Designing a nanobody against a DUF952 domain-containing protein

How can a binder grip a surface where greasy side chains lie among charged ones? Covering leucines and tryptophans sheds water favorably, but burying a neighboring arginine or aspartate is costly unless it finds a partner. That is the problem posed by this site on a DUF952 domain-containing protein from Kitasatospora. Every structure and binding change here is a computer prediction, not an observation.

Target sequence: MILHLAPLDDWLRDPGRPYSATSLLTDGYIHCSPDEPTALAVANVFFAAAPDPLMALLIEEDRVEPMIRWEAPTGDRPPGTAPDVLFPHIYGRLNRTAVVGLEKLERGPDGRWARFLPWS

Starting nanobody: QVQLQESGGGLVQAGGSLRLSCAAAGRTFGDYDMGWFRQAPGKEREFVGTMFSKSGSTYYADSVKGRFIISRDNAKNTVYLQMNSLKPEDTAVYYCAAAPNLLQLILGDAYWGQGTQVTVSS

Modelled complex:
Amino acid sequence: MILHLAPLDDWLRDPGRPYSATSLLTDGYIHCSPDEPTALAVANVFFAAAPDPLMALLIEEDRVEPMIRWEAPTGDRPPGTAPDVLFPHIYGRLNRTAVVGLEKLERGPDGRWARFLPWS
Amino acid sequence: QVQLQESGGGLVQAGGSLRLSCAAAGRTFGDYDMGWFRQAPGKEREFVGTMFSKSGSTYYADSVKGRFIISRDNAKNTVYLQMNSLKPEDTAVYYCAAAPNLLQLILGDAYWGQGTQVTVSS
């Protein structure tokens, strides 16, 4: 199980087509996290000002059609992650059938992302 | 197992209002997340809005936020889309959909209505 963070609008755009993140255009792959604690750290570093709701797409690796590479962070490692953390990168548009769950990130009183909640 | 039928479409002038209905027949309507989608000729299907079964809360695409309101009447097994301040770009066939959760709704693993045409003239 790997996680991808996206604004809900990005997931909902063009729902009949494979999912595409802006990072496919700019970086060549979709950024994912290996677990929830890592995804939360990423959210607070790179998505602090993201529009609400911010979602975690729960992705089953075995269902992902494009290649996945587990790679070192491409810049400063998010604080609170393991020193040797590797991040799964999806090299292509994500077949939506690989997504097995959706969770909403919730802000705490200080405005930081604090937890994941089932969204329905 | 669940059959959905949209109604209430038609021709309306820009700035006008319409209310679409989506009546369900069959099993418990209240166990499904409900969605409204639309498709203009030659374009991809577009998400309009959803109502979550458990919470009853709603979420809307930015293009319709503040103008469209989803409501539900569980006694009639009917969900509504109130469309206000209509614009020519709202012209499309509107579909309702029902799925056990939002993920299945977006994946298209849902029960779908046949659609109702909305045409907004300038």

Numbering runs sequentially along each chain, without an antibody scheme. Each mutant is compared with the parent sequence, meaning the best design so far. Edited positions always belong to the binder and lie in its CDR3 loop, except 30 (CDR1) and 59 (CDR2).

1. The starting nanobody has no reliable docking position, so its residues have no contacts to describe. Does A99Y+L102W+Q104A+L107R improve or spoil binding? The prediction improves greatly, and this mutant becomes the parent sequence. Binder Trp102 rests against target Leu8, Leu12, Leu102 and Trp119. Binder Arg107 hydrogen-bonds to the backbone of target Thr97 and Val99, despite the like charge of target Arg63 nearby. Tyr99 and Ala104 make no lasting contact. A hydrophobic anchor paired with a polar one is a plausible explanation, but the four edits share the credit.

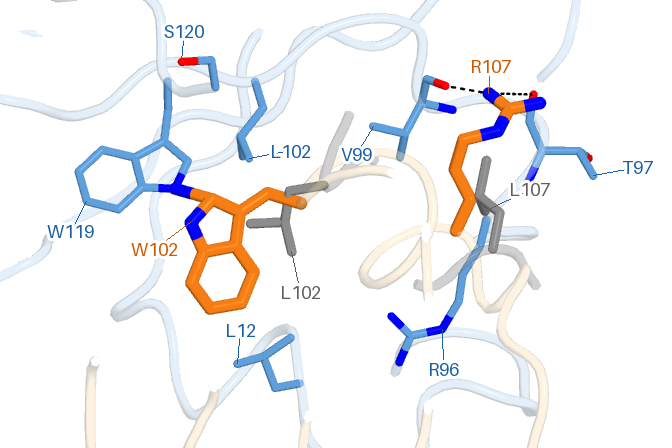
L102W and L107R near target Leu12, Thr97, Val99 and Trp119, with old side chains gray, new ones orange and target residues blue. The close-ups each come from a single predicted structure, whose polar contacts are dashed; the discussion ignores those that don't recur across predictions.

2. Binder Tyr59 lies against target Leu8 and Pro53, Leu103 meets target Val100 and Gly101, and Gly108 grazes target Pro15 and Arg96. Is Y59W+L103V+G108T an improvement? No, it is predicted to be a large step backward, with no dependable placement. Added bulk at 59 or 108, or shorter reach at 103, could be responsible.

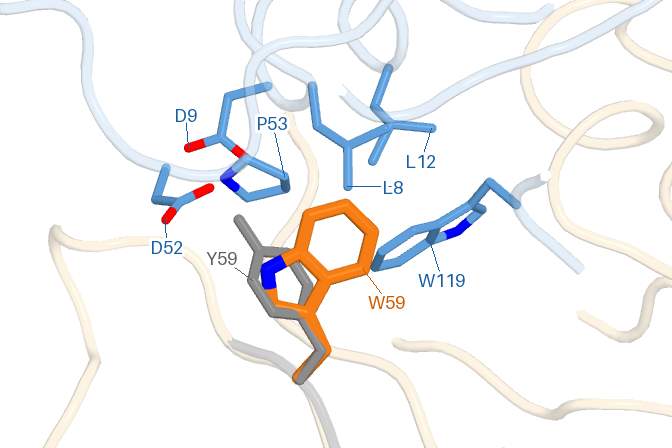
Y59W overlaid on the parent's pose, near target Leu8 and Pro53.

3. Binder Trp102 covers the target's leucine patch, Arg107 bonds to its backbone, and Ala104 has no steady partner. Does W102L+A104Q+R107L gain or lose affinity? It loses computed affinity. Binder Leu102 keeps the tryptophan's partners and Gln104 finds none, but Leu107 only brushes target Arg96, Thr97 and Val99. Binder Arg45 and Leu103 lose contacts too. Leucine's inability to make side-chain hydrogen bonds is a likely cause.

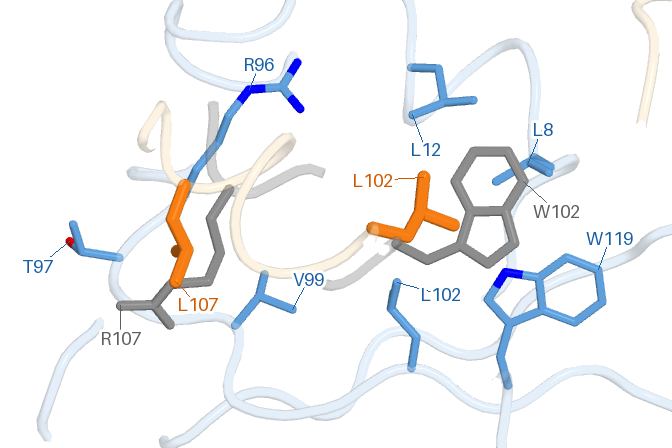
W102L and R107L near target Leu8, Leu12, Thr97, Val99 and Trp119.

4. Binder Ile106 nestles against target Trp11, Leu57 and Leu102, with a backbone hydrogen bond to target Arg96. Tyr59, Arg107 and Gly108 sit as before. What does Y59D+I106L+R107L+G108A do to binding? It weakens predicted binding severely, leaving no clear arrangement. Leu107 was compatible with docking in mutant 3, so the other edits probably add damage, perhaps by putting a charge near target Leu8 or reshaping the loop.

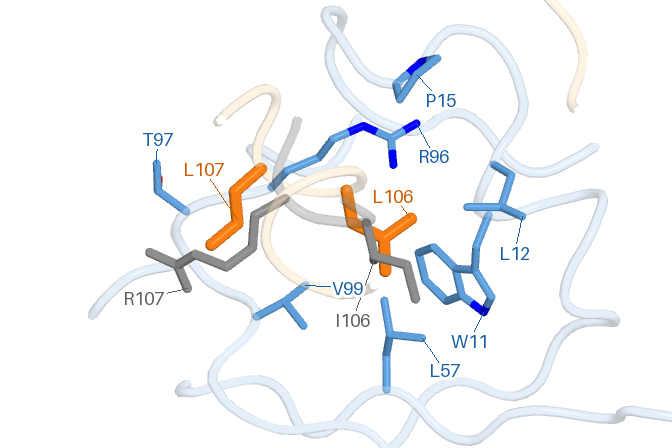
I106L and R107L overlaid on the parent's pose, near target Trp11, Leu57 and Thr97.

5. Binder Gly30 and Ala110 have no steady partners, while Trp102 occupies the leucine patch. What does G30S+W102L+A110L do to affinity? Predicted affinity stays about level, and the parent sequence is kept. Ser30 touches nothing consistently, binder Leu102 lets go of target Leu12, and Leu110 reaches target Pro15. Binder Tyr59 gains contacts with target Asp9 and Leu12, and Leu105 with target Pro15, while binder Glu44 and Arg45 lose bonds to target Arg13 and Asp14. Gains and losses may cancel.

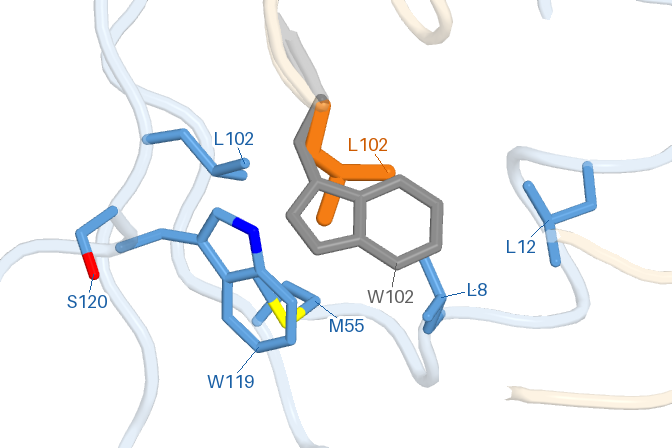
W102L near target Leu8, Leu12, Leu102 and Trp119.

6. Binder Tyr59 touches target Leu8 and Pro53, while Asn101 and Ala110 have no regular contacts. Does Y59T+N101D+A110I leave affinity unchanged? No, modelled affinity rises, giving a new parent sequence. Thr59 keeps target Pro53, Ile110 meets target Pro15, and Asp101 remains unpartnered. The binder's framework gains contacts, Phe47 with target Leu8 and Asp62 with target Asp9 and Pro51, although binder Trp102, Leu103 and Ile106 each lose a partner. A smaller residue at 59 may let the framework settle closer, but no edit is tested alone.

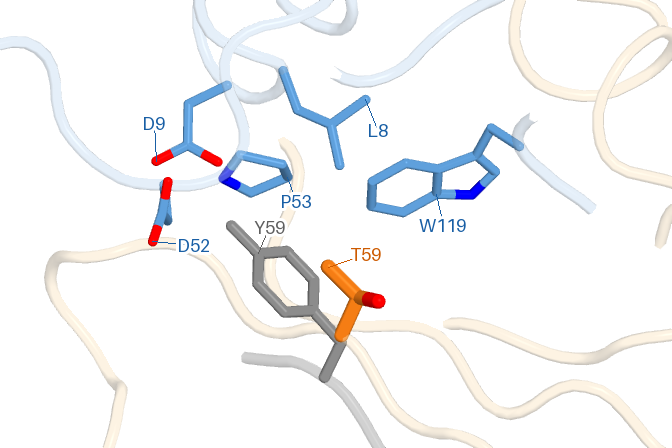
Y59T near target Leu8, Asp9 and Pro53.

7. Binder Leu105 leans on target Leu12, Arg107 now bonds to the backbone of target Val99, Gly108 skims target Pro15 and Arg96, and Ile110 covers that proline. Does L105Q+R107T+G108R+I110P improve or spoil binding? It badly spoils predicted binding, and the docking becomes uncertain. Glutamine is a polar partner for a leucine, threonine lacks arginine's reach, and proline constrains the backbone, so several causes are possible.

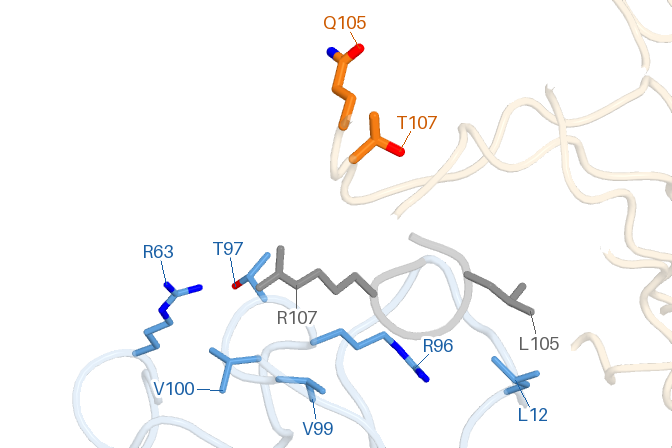
R107T and L105Q overlaid on the parent's pose, near target Leu12, Arg63 and Val99.

8. Binder Ile106 now contacts target Trp11, Val99 and Leu102, with a backbone hydrogen bond to Trp11. Leu103 lightly touches target Val99 and Val100, and Gly108 and Ile110 sit by target Pro15. Is L103M+I106L+G108R+I110L an improvement? No, it is computed to be far worse, with no trustworthy placement. Three edits preserve hydrophobic character, which casts suspicion on Arg108, though shape could matter at the others.

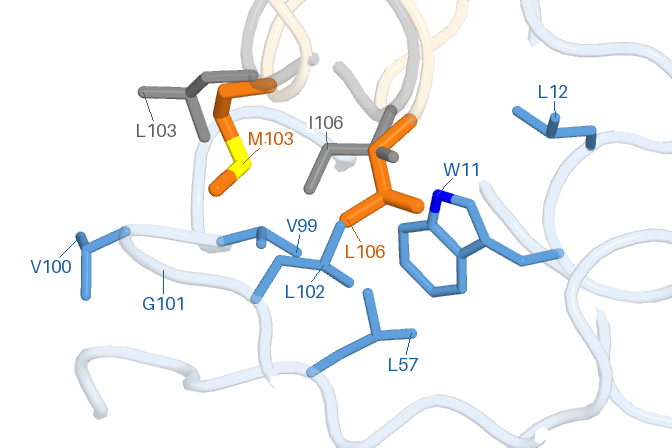
I106L and L103M overlaid on the parent's pose, near target Trp11, Val99 and Val100.

9. Binder Leu103, Leu105 and Ile106 face the target's nonpolar side chains, and Arg107 bonds to its backbone. Does L103Y+L105I+I106F+R107K gain or lose affinity? It loses much of its predicted affinity, along with a defined pose. The aromatic rings may not fit, and lysine keeps arginine's charge without its hydrogen-bonding geometry.

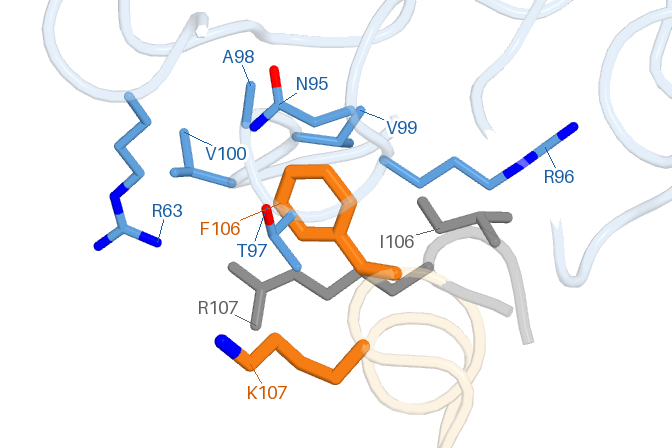
I106F and R107K overlaid on the parent's pose, near target Arg63, Arg96 and Val99.

10. Binder Arg107 bonds to the backbone of target Val99 while sitting near the positive charge of target Arg63. What does R107T alone do to binding? It weakens modelled binding sharply, and no convincing complex forms. Any relief from repulsion is apparently outweighed by losing a long hydrogen-bond donor. Threonine's branching may also disturb the loop.

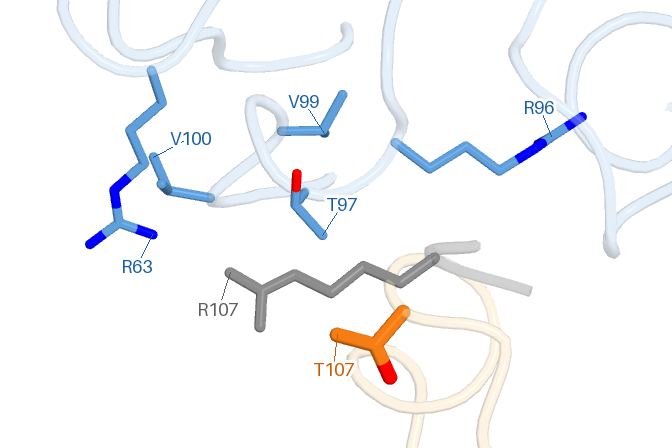
R107T near target Arg63, Thr97 and Val99.

11. Binder Leu105 rests on target Leu12. What does L105V do to affinity? It reduces predicted affinity greatly. The complex still forms, but Val105 only grazes target Leu12 and Pro15, and binder Thr59 loses target Pro53. Valine is hydrophobic too, but one carbon shorter and branched nearer the backbone, so this position seems to need the proper shape.

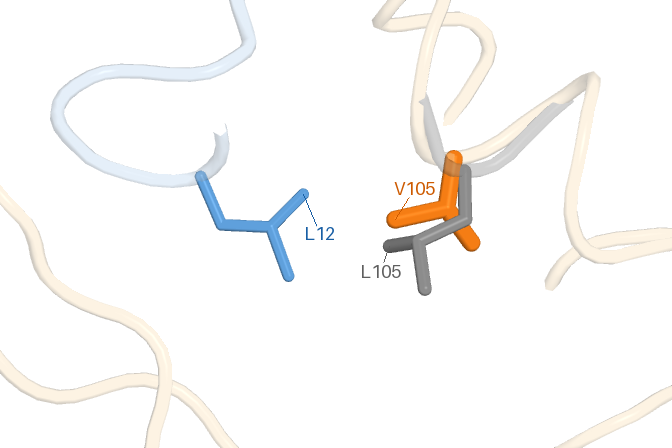
L105V beside target Leu12.

12. Binder Thr59 touches target Pro53, Pro100 has no steady partner, Trp102 now meets target Leu102, Trp119 and Ser120, and Arg107 holds the target backbone. Does T59Y+P100R+W102I+R107Q leave affinity intact? No, computed affinity drops steeply and the placement is unresolved. Both proposed anchors change, and removing proline may loosen the loop.

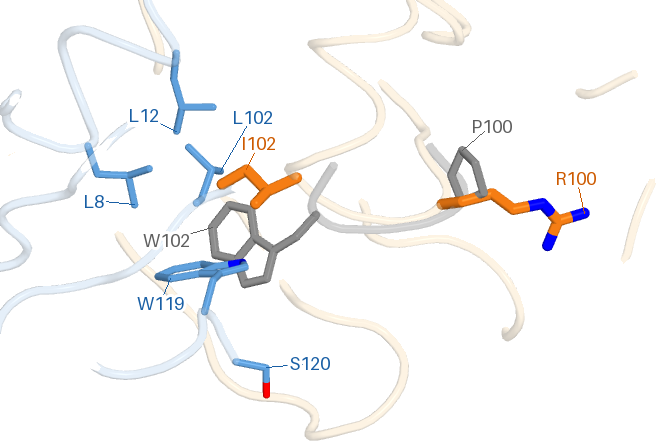
W102I and P100R near target Leu102, Trp119 and Ser120.

13. Binder Leu103, Leu105 and Ile106 lie by target Val100, Leu12 and Trp11 respectively, and Arg107 bonds to target Val99. Does L103Y+L105M+I106L+R107T improve or spoil binding? It spoils predicted binding heavily, with no settled pose. R107T does as much alone, so we learn only that the other edits do not rescue it.

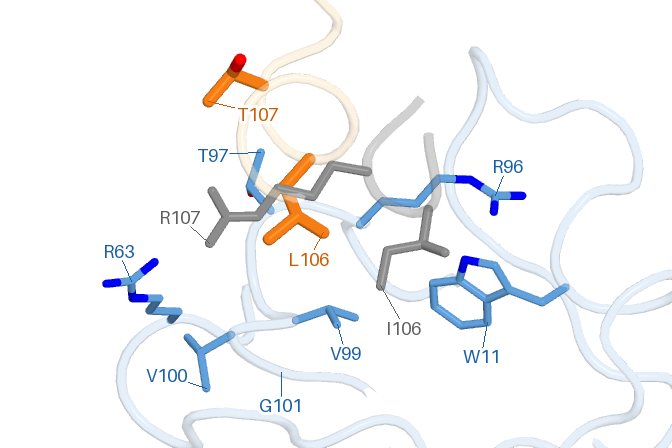
I106L and R107T overlaid on the parent's pose, near target Trp11, Arg63 and Val99.

14. Binder Leu103 brushes target Val99 and Val100, Arg107 grips the target backbone, and Gly108 lies near target Pro15 and Arg96. Is L103V+R107G+G108E an improvement? No, the prediction is far poorer and the docking unreliable. Glutamate might seem suited to the target's arginines, but any attraction apparently cannot make up for the changes to the loop.

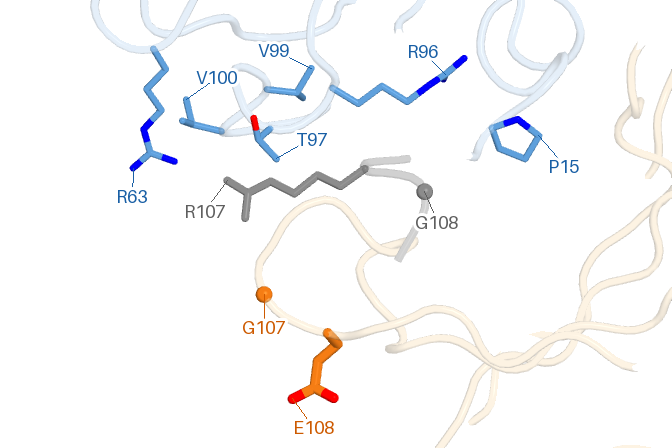
R107G and G108E overlaid on the parent's pose, near target Pro15, Arg63 and Arg96.

15. Binder Gly108 makes only glancing contact with target Pro15 and Arg96. Does G108R gain or lose affinity? It loses a great deal of predicted affinity and has no credible pose. So light a contact does not explain this. Glycine may permit a backbone turn or close approach that side chains obstruct, which would fit the setbacks with threonine, alanine and glutamate. Repulsion from target Arg96 could add to the cost.

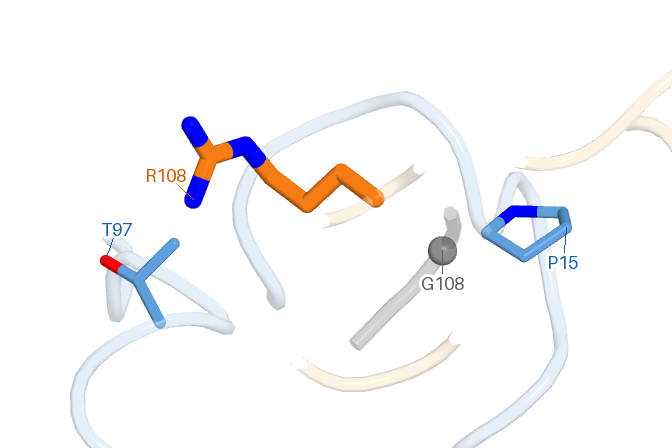
G108R overlaid on the parent's pose, near target Pro15 and Thr97.

16. Binder Ile106 sits against target Trp11, Val99 and Leu102, followed by the hydrogen-bonding Arg107 and the flexible Gly108. What does I106V+R107Y+G108P do to binding? It weakens computed binding drastically, leaving the orientation undetermined. Less packing, lost bonds and a stiffer backbone could all contribute.

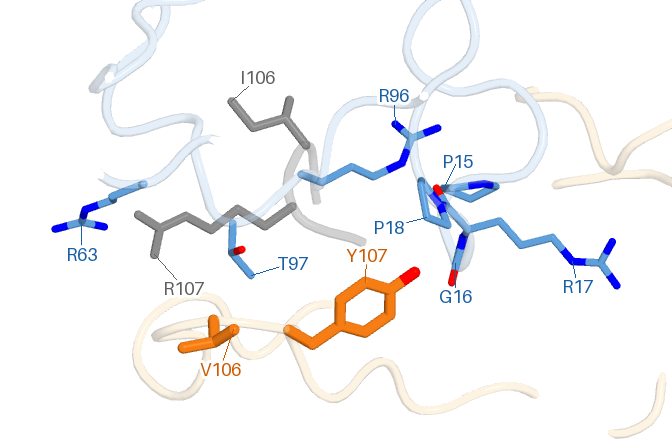
I106V and R107Y overlaid on the parent's pose, near target Pro15, Arg63 and Arg96.

17. Binder Trp102 contacts target Leu102, Trp119 and Ser120. What does W102F do to affinity? It raises predicted affinity, and this mutant becomes the parent sequence. Phe102 keeps target Leu102 and Trp119 and trades Ser120 for Leu8. Binder Glu46 gains a salt bridge with target Arg13, and Ile106 reaches target Met55, although binder Asp62 nears the like charge of target Asp9. The smaller, wholly nonpolar ring probably seats better in this patch.

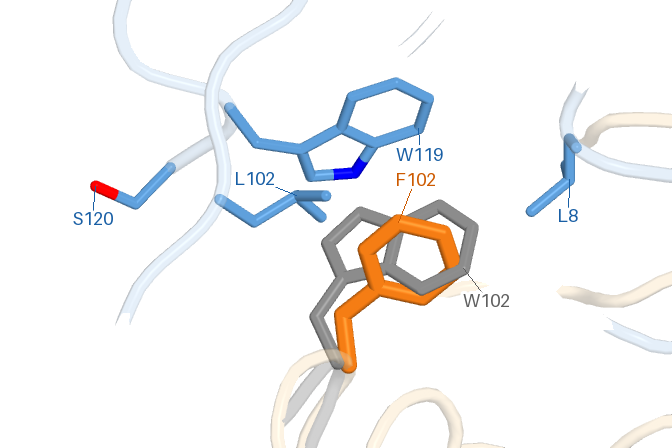
W102F among target Leu8, Leu102, Trp119 and Ser120.

18. Binder Thr59 meets target Pro53, Leu105 meets target Leu12, and Arg107 bonds to the backbone of target Thr97 and Val99. Does T59Y+L105W+R107L leave affinity intact? No, modelled affinity falls a long way, with no secure docking. Leu107 cannot make those bonds, and the larger residues at 59 and 105 may crowd the interface.

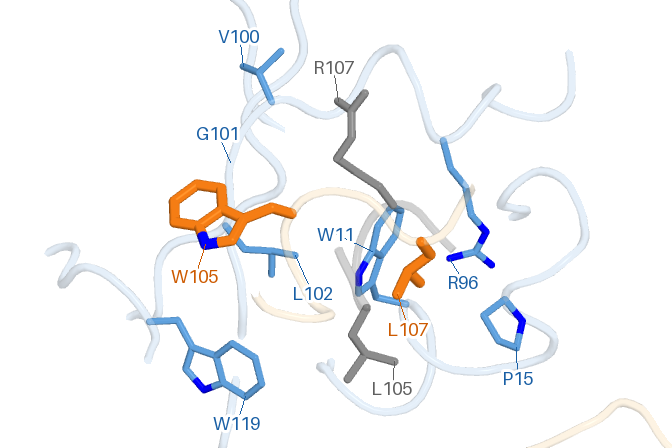
R107L and L105W near target Trp11, Pro15 and Arg96.

The best design is mutant 17, which carries Y59T+A99Y+N101D+L102F+Q104A+L107R+A110I relative to the start. It is predicted to bind far better than the starting nanobody, with a confidently modelled interface.

Final sequence: QVQLQESGGGLVQAGGSLRLSCAAAGRTFGDYDMGWFRQAPGKEREFVGTMFSKSGSTTYADSVKGRFIISRDNAKNTVYLQMNSLKPEDTAVYYCAAYPDFLALIRGDIYWGQGTQVTVSS

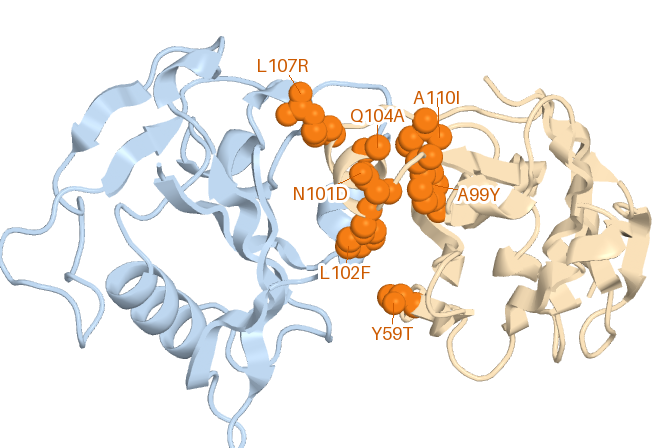
The whole final complex, with the target pale blue, the binder pale orange and side chains that differ from the start as orange spheres.

What, then, does this target want? The predictions favor a nonpolar CDR3 face with a polar anchor beside it. At binder position 102, phenylalanine beats tryptophan against target Leu8, Leu102 and Trp119. Leucine at 105 covers target Leu12, arginine at 107 reaches the backbone of target Thr97 and Val99, and glycine is preferred at 108. Single edits support each of these choices.

The evidence is less direct, coming from combined edits, for binder Ile106 against target Trp11, Met55, Val99 and Leu102, for Leu103 on target Val100, for Ile110 on target Pro15, and for Thr59 on target Pro53. The binder's framework also carries the modelled interface: Phe47 covers target Leu8 and Leu12, Phe37 and Trp112 meet target Pro15, and Arg45 and Glu46 bond to target Asp14 and Arg13 respectively.

The predictions argue against shortening the side chain at 105, adding one at 108, or giving up Arg107 merely because another positive charge lies nearby. Every mutant that alters 103 or 106 also fares poorly, so even similar hydrophobic replacements deserve caution there.